Target, a bacterial globin-sensor domain-containing protein (possibly a single domain of it): MSSHIDESRLELDLGYRFSYLAGFIGFGEADVRAIHASAAALATRVRGLVDAVYEKLFSLDATKRHFLRRQHGYDGELPRDMGSLGVDHPMIRFRKQHLAMYLSRLVTQPYDARMVGYLDFVGKMHTPRAGNPELDVPLVQMNALMGFVSDALTATILDLGLDREAEVATLRAFNKLLWIQNDLITRHYQADPPGPESPRAEGRGRVVAMTN

Starting design, a 64-residue minibinder: GLDFDEMFEKVLNMLFDNGITSLELIKKLVRIRMKYNYDPDYTDDELIEMLKELLEEVKEVANS

The two are predicted to dock like this:
């Protein structure tokens, strides 16, 4: 007999959604212990990872353009245009610190309800749903960034000098974790789920599969 | 008073703001976090004191 999943709760209850994802993928206590056992070595690489991410984001106009707007909490001078925006701009250094904090939390925090809420907020903050209508990062760019980060983490873990067992456990744990983070990003790009027994969409045509 | 999480982030921010890449200092910081996560023999106050001591060490490196 198969286990029951309340599919409506997947959309309405973040804790339930996380438990479903973690249970399905097999992300559990052993994976968290593997991440924590490697945390000190990984933490020394956080700055390099942050720098690599921003170098990539600034190498293409499509992603660089998102950084002309004021970062919440930054009160200094804004860049005037794309040409004056560089990775060493004070606002970009401020943003790099936030990404460093994210990566540091991934490797150090227990994965409790507060951490799960944090991971979901990280995903949400790239969309207007976080309350800043001007911040709207296209989904394809989020997928590209997640792929870049996933590969960069893999290369980093392979370079840590861990014994084989620890290396494999760490790689597997991060693979599982990043798929969960990917869901907690992409779910914010989905159209709101319909209510129970939703009426047909009038005048729009369901074949279009319109979202947002 | 800062709580443990606030103090931890303060030390981490000091490291990054000053470009400090010392493996020894970063390992000390992470080990204090692991005690907080897993070791019931340490109180929050003891761990916060360890973070304060580490912060002073980081400040000395930043000024050297």
């Amino acid at each position: 007999m198969s286990s029951h999943i309340d599919e409506s709760r997947l959309e309405l209850d973040l804790g339930y959604r996380f438990s479903y994802l973690a249970g399905f993928i097999g992300f559990g206590e052993a994976d968290v212990r593997a991440i924590h056992a490697s945390a000190a070595a990984l933490a020394t690489r956080v700055r390099g990872l942050v720098d690599a991410v921003y170098e990539k984001l600034f190498s293409l106009d499509a992603t660089k353009r998102h950084f002309l707007r004021r970062q919440h909490g930054y009160d200094g001078e804004l860049p005037r245009d794309m040409g004056s925006l560089g990775v060493d701009h004070p606002m970009i250094r401020f943003r790099k610190q936030h990404l460093a904090m994210y990566l540091s939390r991934l490797v150090t925090q227990p994965y409790d309800a507060r951490m799960v809420g944090y991971l979901d907020f990280v995903g949400k903050m790239h969309t207007p749903r976080a309350g800043n209508p001007e911040l709207d990062v296209p989904l394809v760019q989020m997928n590209a960034l997640m792929g870049f980060v996933s590969d960069a983490l893999t290369a980093t873990i392979l370079d840590l000098g861990l014994d084989r067992e620890a290396e494999v456990a760490t790689l597997r744990a991060f693979n599982k974790l990043l798929w969960i983070q990917n869901d907690l990003i992409t779910r914010h790009y989905q159209a709101d789920p319909p209510g129970p027994e939703s009426p047909r969409a009038e005048g729009r045509g369901r074949v279009v599969a319109m979202t947002n | 008073g800062l709580d443990f999480d606030e103090m931890f982030e303060k030390v981490l921010n000091m490291l990054f703001d000053n470009g400090i890449t010392s493996l020894e200092l970063i390992k000390k910081l992470v080990r204090i976090r692991m005690k907080y996560n897993y070791d019931p023999d340490y109180t929050d106050d003891e761990l916060i004191e360890m973070l304060k001591e580490l912060l002073e060490e980081v400040k000395e490196v930043a000024n050297s």

The site lay mainly on two helical stretches of the target, one including His36, Ala39, Ala40, Thr44 and Arg47, the other Ala100, Met101, Arg105 and Thr108. The binder met it with its first two helices. Every statement about binding here was inferred from predicted structures, and neither structures nor outcomes were measured. Each mutant of the binder was compared with the parent sequence, meaning the best design up to that point.

## Asp5Leu

Changing aspartate 5 to leucine was predicted to weaken binding. The aspartate, in helix 1, had only grazed the target's Arg114, yet the mutant could not be placed reliably on the target. Losing a negative charge near that arginine may have mattered.

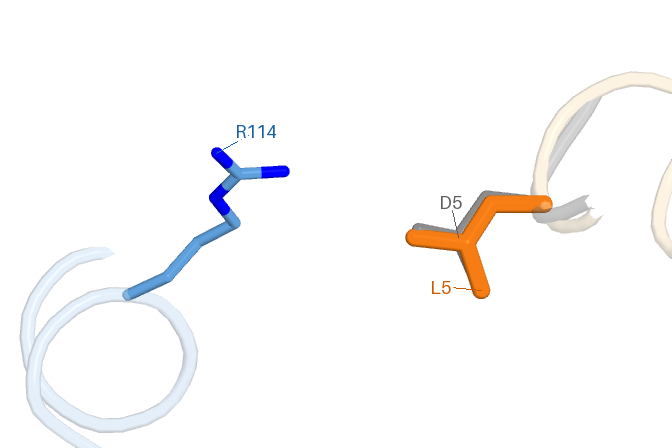
Asp5Leu overlaid on the parent pose near target Arg114, with the old side chain gray, the new one orange and target residues blue. These views use one predicted model apiece and draw its polar contacts as dashes; some don't hold up in repeat predictions, and the text doesn't count them.

## Asp5Tyr

The change of aspartate 5 to tyrosine also underperformed in silico. No dependable binding mode emerged, suggesting that an aromatic ring replaced the charge no better than an aliphatic chain did.

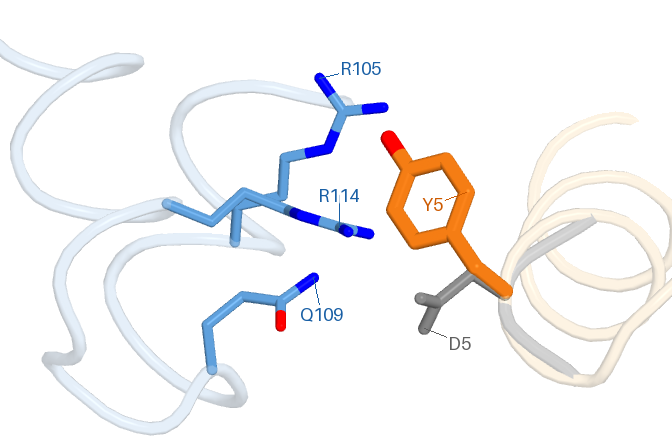
Asp5Tyr overlaid on the parent pose, with target Arg105, Gln109 and Arg114.

## Ile26Lys

In helix 2, changing isoleucine 26 to lysine weakened predicted binding. Isoleucine had rested against the target's Thr44, whereas the mutant's placement was uncertain. A charged amine was probably ill suited to close packing there.

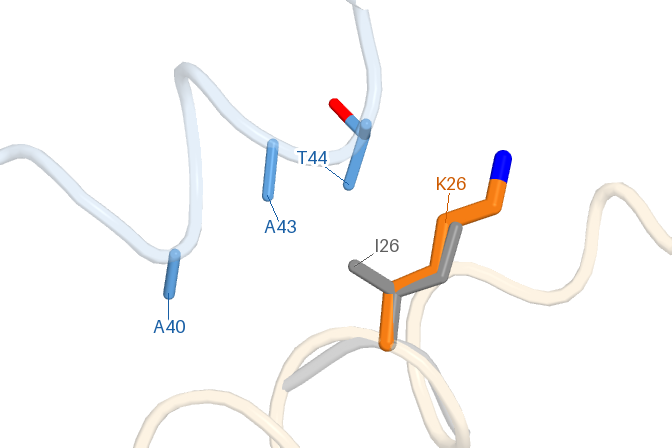
Ile26Lys overlaid on the parent pose, with target Ala40, Ala43 and Thr44.

## Val30Ile

Changing valine 30 to isoleucine left predicted binding about the same. Both branched, nonpolar side chains lay against the target's Ala39 and Ala40. Binder Asp5 gained a salt bridge to target Arg114, and binder Asp17 a hydrogen bond to target Gln97, but these brought no clear advantage and valine was retained.

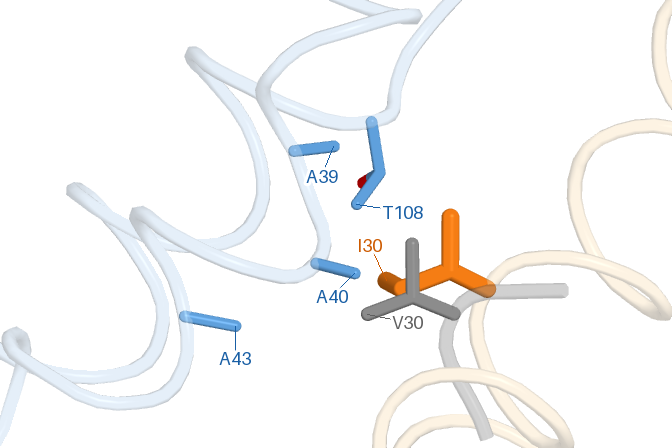
Val30Ile beside target Ala39, Ala40, Ala43 and Thr108.

## Val30Gln

The valine 30 to glutamine mutant underperformed the parent sequence in silico. It had no convincing docked arrangement, plausibly because the methyl groups of the target's Ala39 and Ala40 offered a polar amide nothing to bond with.

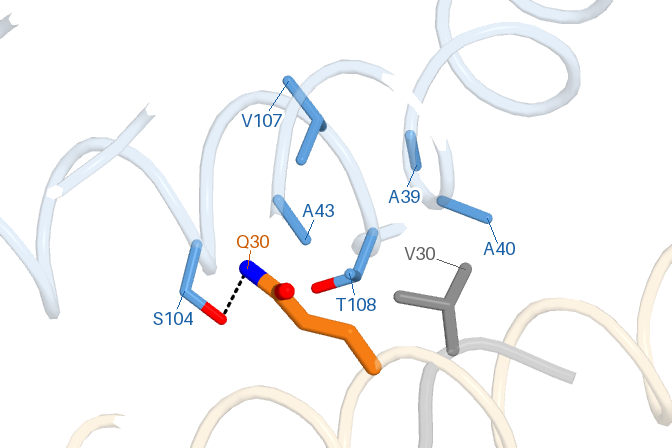
Val30Gln with target Ala39, Ala40, Ala43 and Thr108.

## Phe16Tyr

Changing phenylalanine 16 to tyrosine, in helix 1, was predicted to strengthen binding. Phenylalanine had contacted the target's Arg47 and Ala100. Tyrosine lay against target Gln97, Ala100 and Met101, hydrogen-bonding to Ser104 and, through a backbone interaction, to Gln97. Elsewhere, binder Asp5 paired with target Arg114, and binder Thr21 met target Arg47. The hydroxyl seemed to suit this partly polar surface while the ring preserved packing. This mutant became the parent sequence.

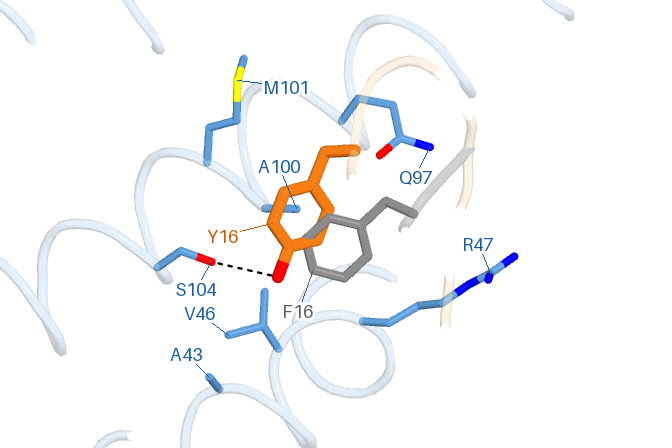
Phe16Tyr among target Arg47, Gln97, Ala100, Met101 and Ser104.

## Asn37Trp

A change from asparagine 37 to tryptophan was predicted to weaken binding severely. In the parent sequence, this helix 2 amide hydrogen-bonded to the target's His36 and the backbone of Thr108. The mutant could not be positioned with confidence, probably because the bulky indole could not reproduce that polar fit.

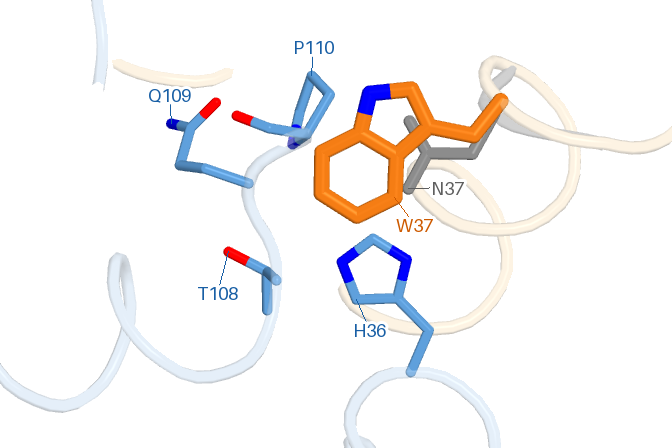
Asn37Trp overlaid on the parent pose, with target His36, Thr108, Gln109 and Pro110.

## Leu12Phe

The leucine 12 to phenylalanine mutant outperformed the parent sequence by a wide margin in silico and replaced it. From helix 1, leucine had reached the target's Ser104, while phenylalanine also covered Ala100 and Met101. Binder Glu9 and Asn13 gained packing against target Met101 and Gln97, respectively. Binder Tyr16 exchanged its backbone hydrogen bond with target Gln97 for one with Arg47, and lost its contacts with target Met101 and Ser104. Broader nonpolar coverage apparently outweighed those losses.

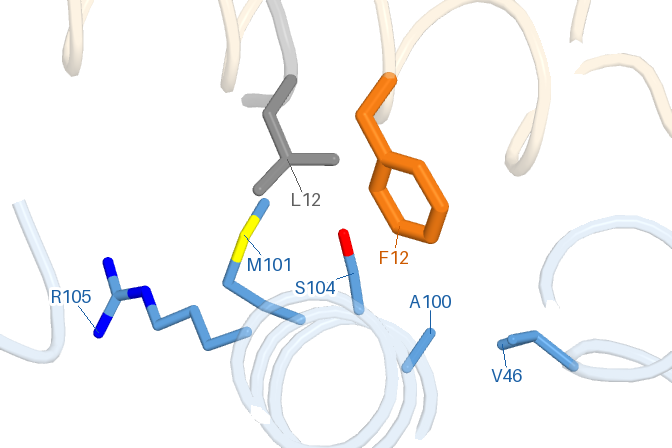
Leu12Phe with target Val46, Ala100, Met101 and Ser104.

## Tyr38Pro

Predicted binding weakened sharply on changing tyrosine 38 to proline. Tyrosine had leaned on the target's Arg33 and His36 and hydrogen-bonded to the histidine. Proline held no lasting contact, although binder Lys27 gained one with target Ala40. Lacking a backbone amide hydrogen, proline may also have disturbed helix 2.

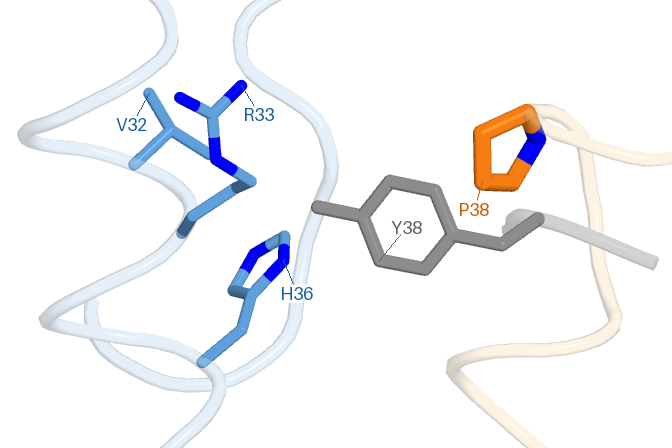
Tyr38Pro beside target Val32, Arg33 and His36.

## Ile26Phe

Changing isoleucine 26 to phenylalanine was predicted to strengthen binding, and the change was carried forward. The ring kept isoleucine's contacts with target Ala43 and Thr44 and added Ala40. Binder Phe12 and Tyr16 both reached target Val46, and binder Leu23 met target Ala40, while binder Phe12, Tyr16 and Tyr38 left target Met101, Lys96 and Arg33, respectively. The small alanines likely left room for a broad hydrophobic group, consistent with the result for lysine.

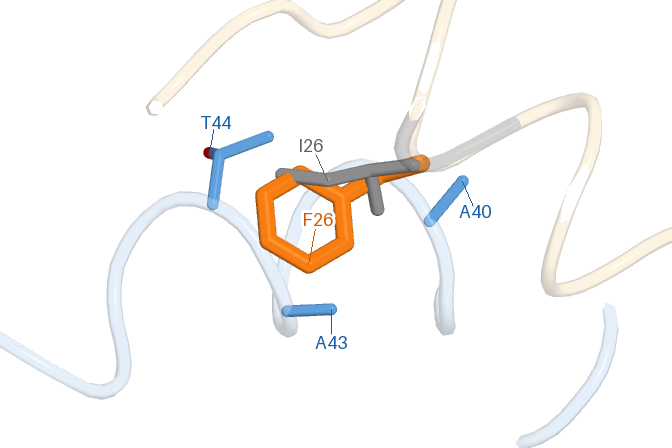
Ile26Phe against target Ala40, Ala43 and Thr44.

## Tyr16Asp

With tyrosine 16 changed to aspartate, the design underperformed in silico. Aspartate kept the backbone hydrogen bond with target Arg47 and added a salt bridge to it, but gave up the ring's packing against target Val46, Arg47, Gln97 and Ala100. The ion pair seemed a poor exchange for that surface, even with binder Tyr38 again touching target Arg33.

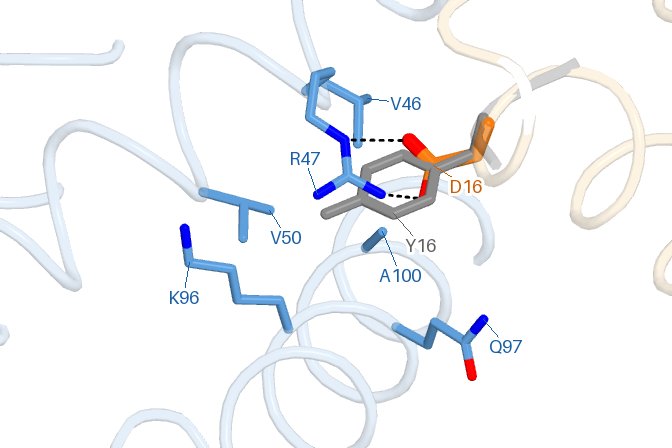
Tyr16Asp among target Val46, Arg47, Gln97 and Ala100.

## Asp17Asn

Changing aspartate 17 to asparagine made little difference in silico and was not kept. A hydrogen bond from helix 1 to the target's Gln97 gave way to glancing contact with Arg47 and Gln97, so that bond probably contributed little.

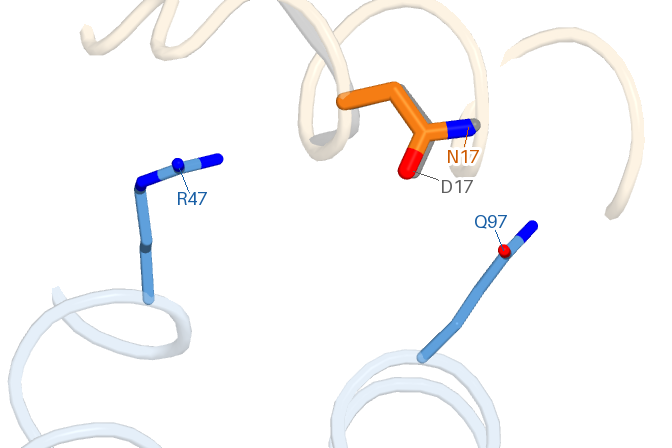
Asp17Asn near target Arg47 and Gln97.

## Asn13Phe

The asparagine 13 to phenylalanine mutant roughly matched the parent sequence in silico. Asparagine had only brushed the target's Met101, whereas the ring settled against Gln97, Ala100 and Met101, and binder Asp17 gained a backbone hydrogen bond with target Arg47. The contacts did not explain the lack of benefit, and asparagine stayed.

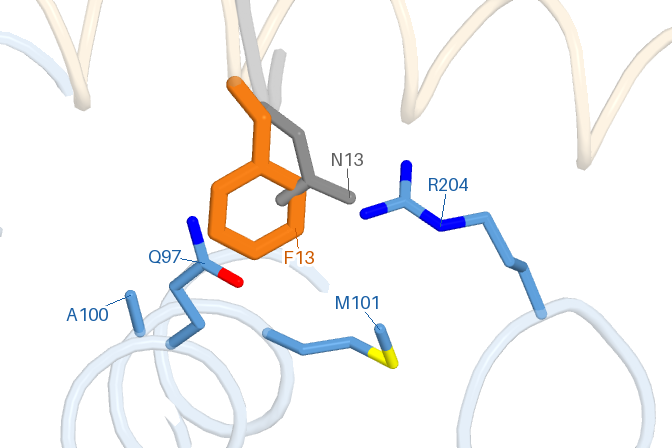
Asn13Phe with target Gln97, Ala100 and Met101.

## Ser22Asn

Predicted binding was essentially unaffected by changing serine 22 to asparagine, so serine was kept. This loop residue lost only a marginal contact with the target's Thr44.

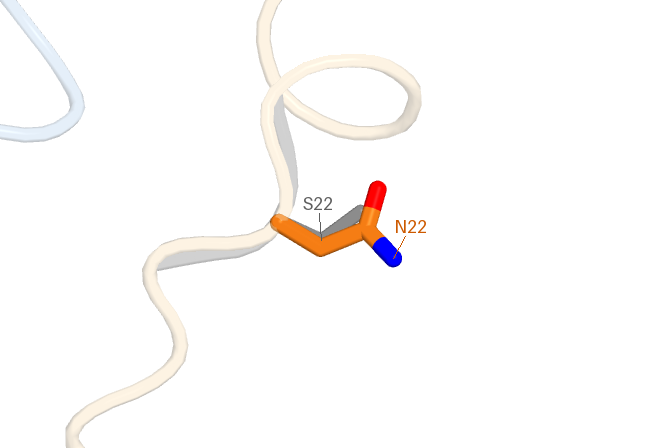
Ser22Asn, with no target residue near enough to draw.

## Lys59Glu

Changing lysine 59 to glutamate was neutral in silico and was not adopted. Neither side chain engaged the target from helix 3, which likely explained the tolerance of a reversed charge.

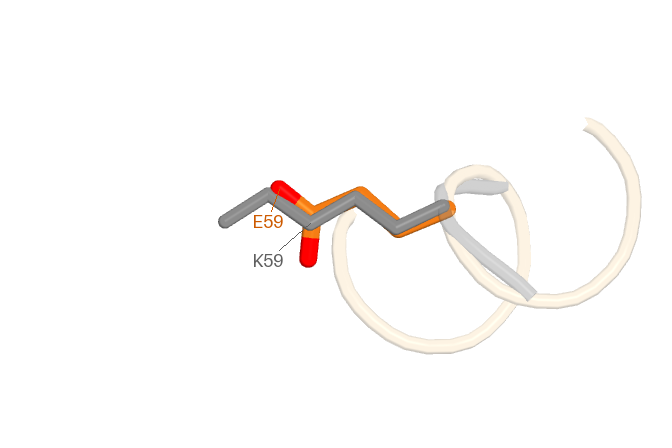
Lys59Glu, with no target residue within drawing range.

## Phe8Asn

The change of phenylalanine 8 to asparagine scarcely altered predicted binding, and the parent sequence stood. Position 8, in helix 1, lost its packing against target Thr108, and binder Tyr16 parted from target Val46. Both contacts appeared dispensable in this setting.

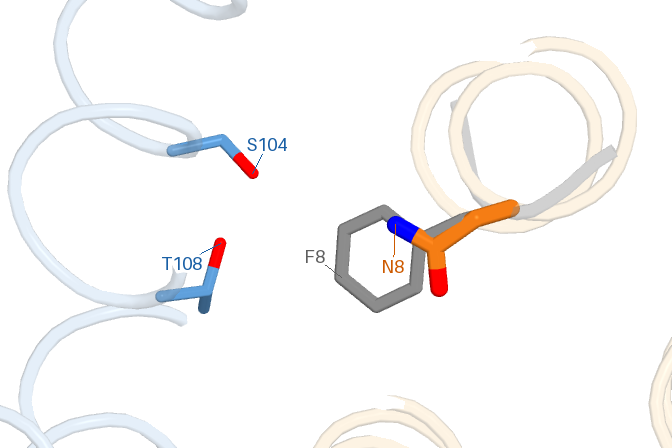
Phe8Asn near target Ser104 and Thr108.

## Glu9Tyr

In silico, changing glutamate 9 to tyrosine brought no clear gain or loss, and glutamate remained. Both residues touched the target's Met101. A new hydrogen bond to target Gln109 may have offset the lost salt bridge with target Arg105.

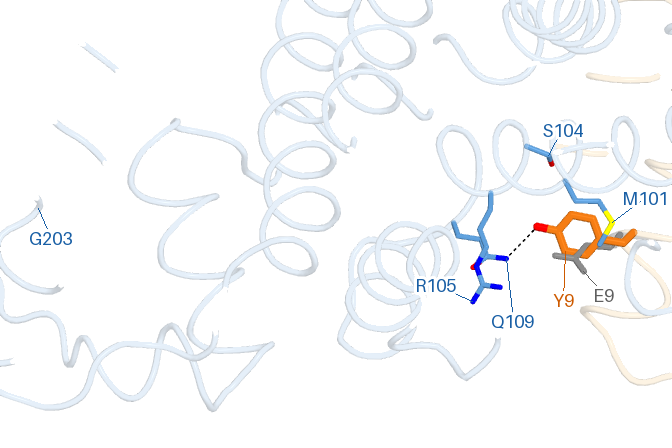
Glu9Tyr with target Met101, Ser104, Arg105 and Gln109.

## Asp3Pro

The aspartate 3 to proline mutant was about level with the parent sequence in silico and was set aside. Neither residue made sustained contact with the target, and the N-terminal loop presumably accommodated proline more easily than a helix would.

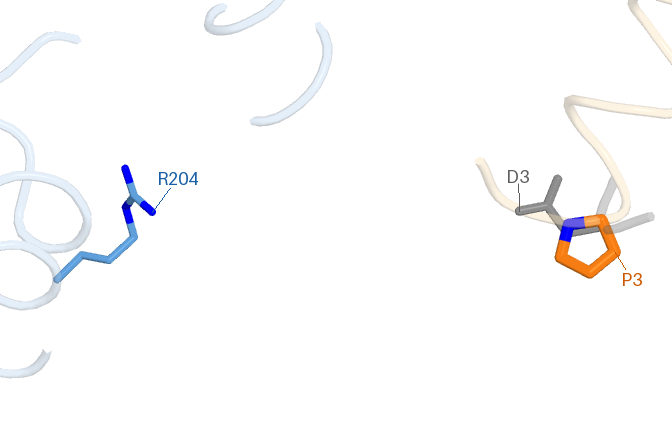
Asp3Pro with target Arg204.

## What the target favored

The best design combined leucine 12 to phenylalanine, phenylalanine 16 to tyrosine and isoleucine 26 to phenylalanine. It far outperformed the starting design in silico, and its interface was predicted with confidence.

Its sequence: GLDFDEMFEKVFNMLYDNGITSLELFKKLVRIRMKYNYDPDYTDDELIEMLKELLEEVKEVANS

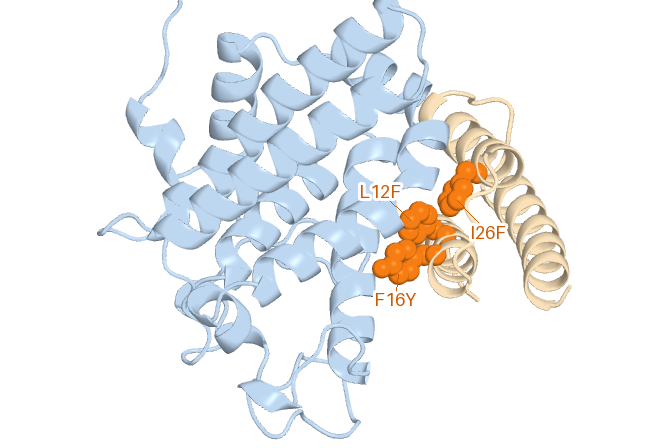
The whole final complex, with the target pale blue, the binder pale orange and the side chains that differ from the start as orange spheres.

The predictions favored aromatic rings over the target's alanine-rich helical surface. In binder helix 1, these were Phe12, against target Val46, Ala100 and Ser104, and Tyr16, against target Val46, Arg47, Gln97 and Ala100. In helix 2, they favored Phe26 over target Ala40, Ala43 and Thr44, with valine or isoleucine at position 30. Further along, a compact Asn37 bonded to the backbone of target Thr108, and the binder's Tyr38 gave target His36 both a ring and a hydrogen bond. Aspartate was preferred at binder position 5, near target Arg114.

Binder positions 3, 8, 9, 13, 17, 22 and 59 each tolerated the one alternative tried. The predictions argued against lysine at 26 or glutamine at 30 on the nonpolar face, aspartate in place of the ring at 16, leucine or tyrosine at 5, and above all tryptophan at 37 or proline at 38.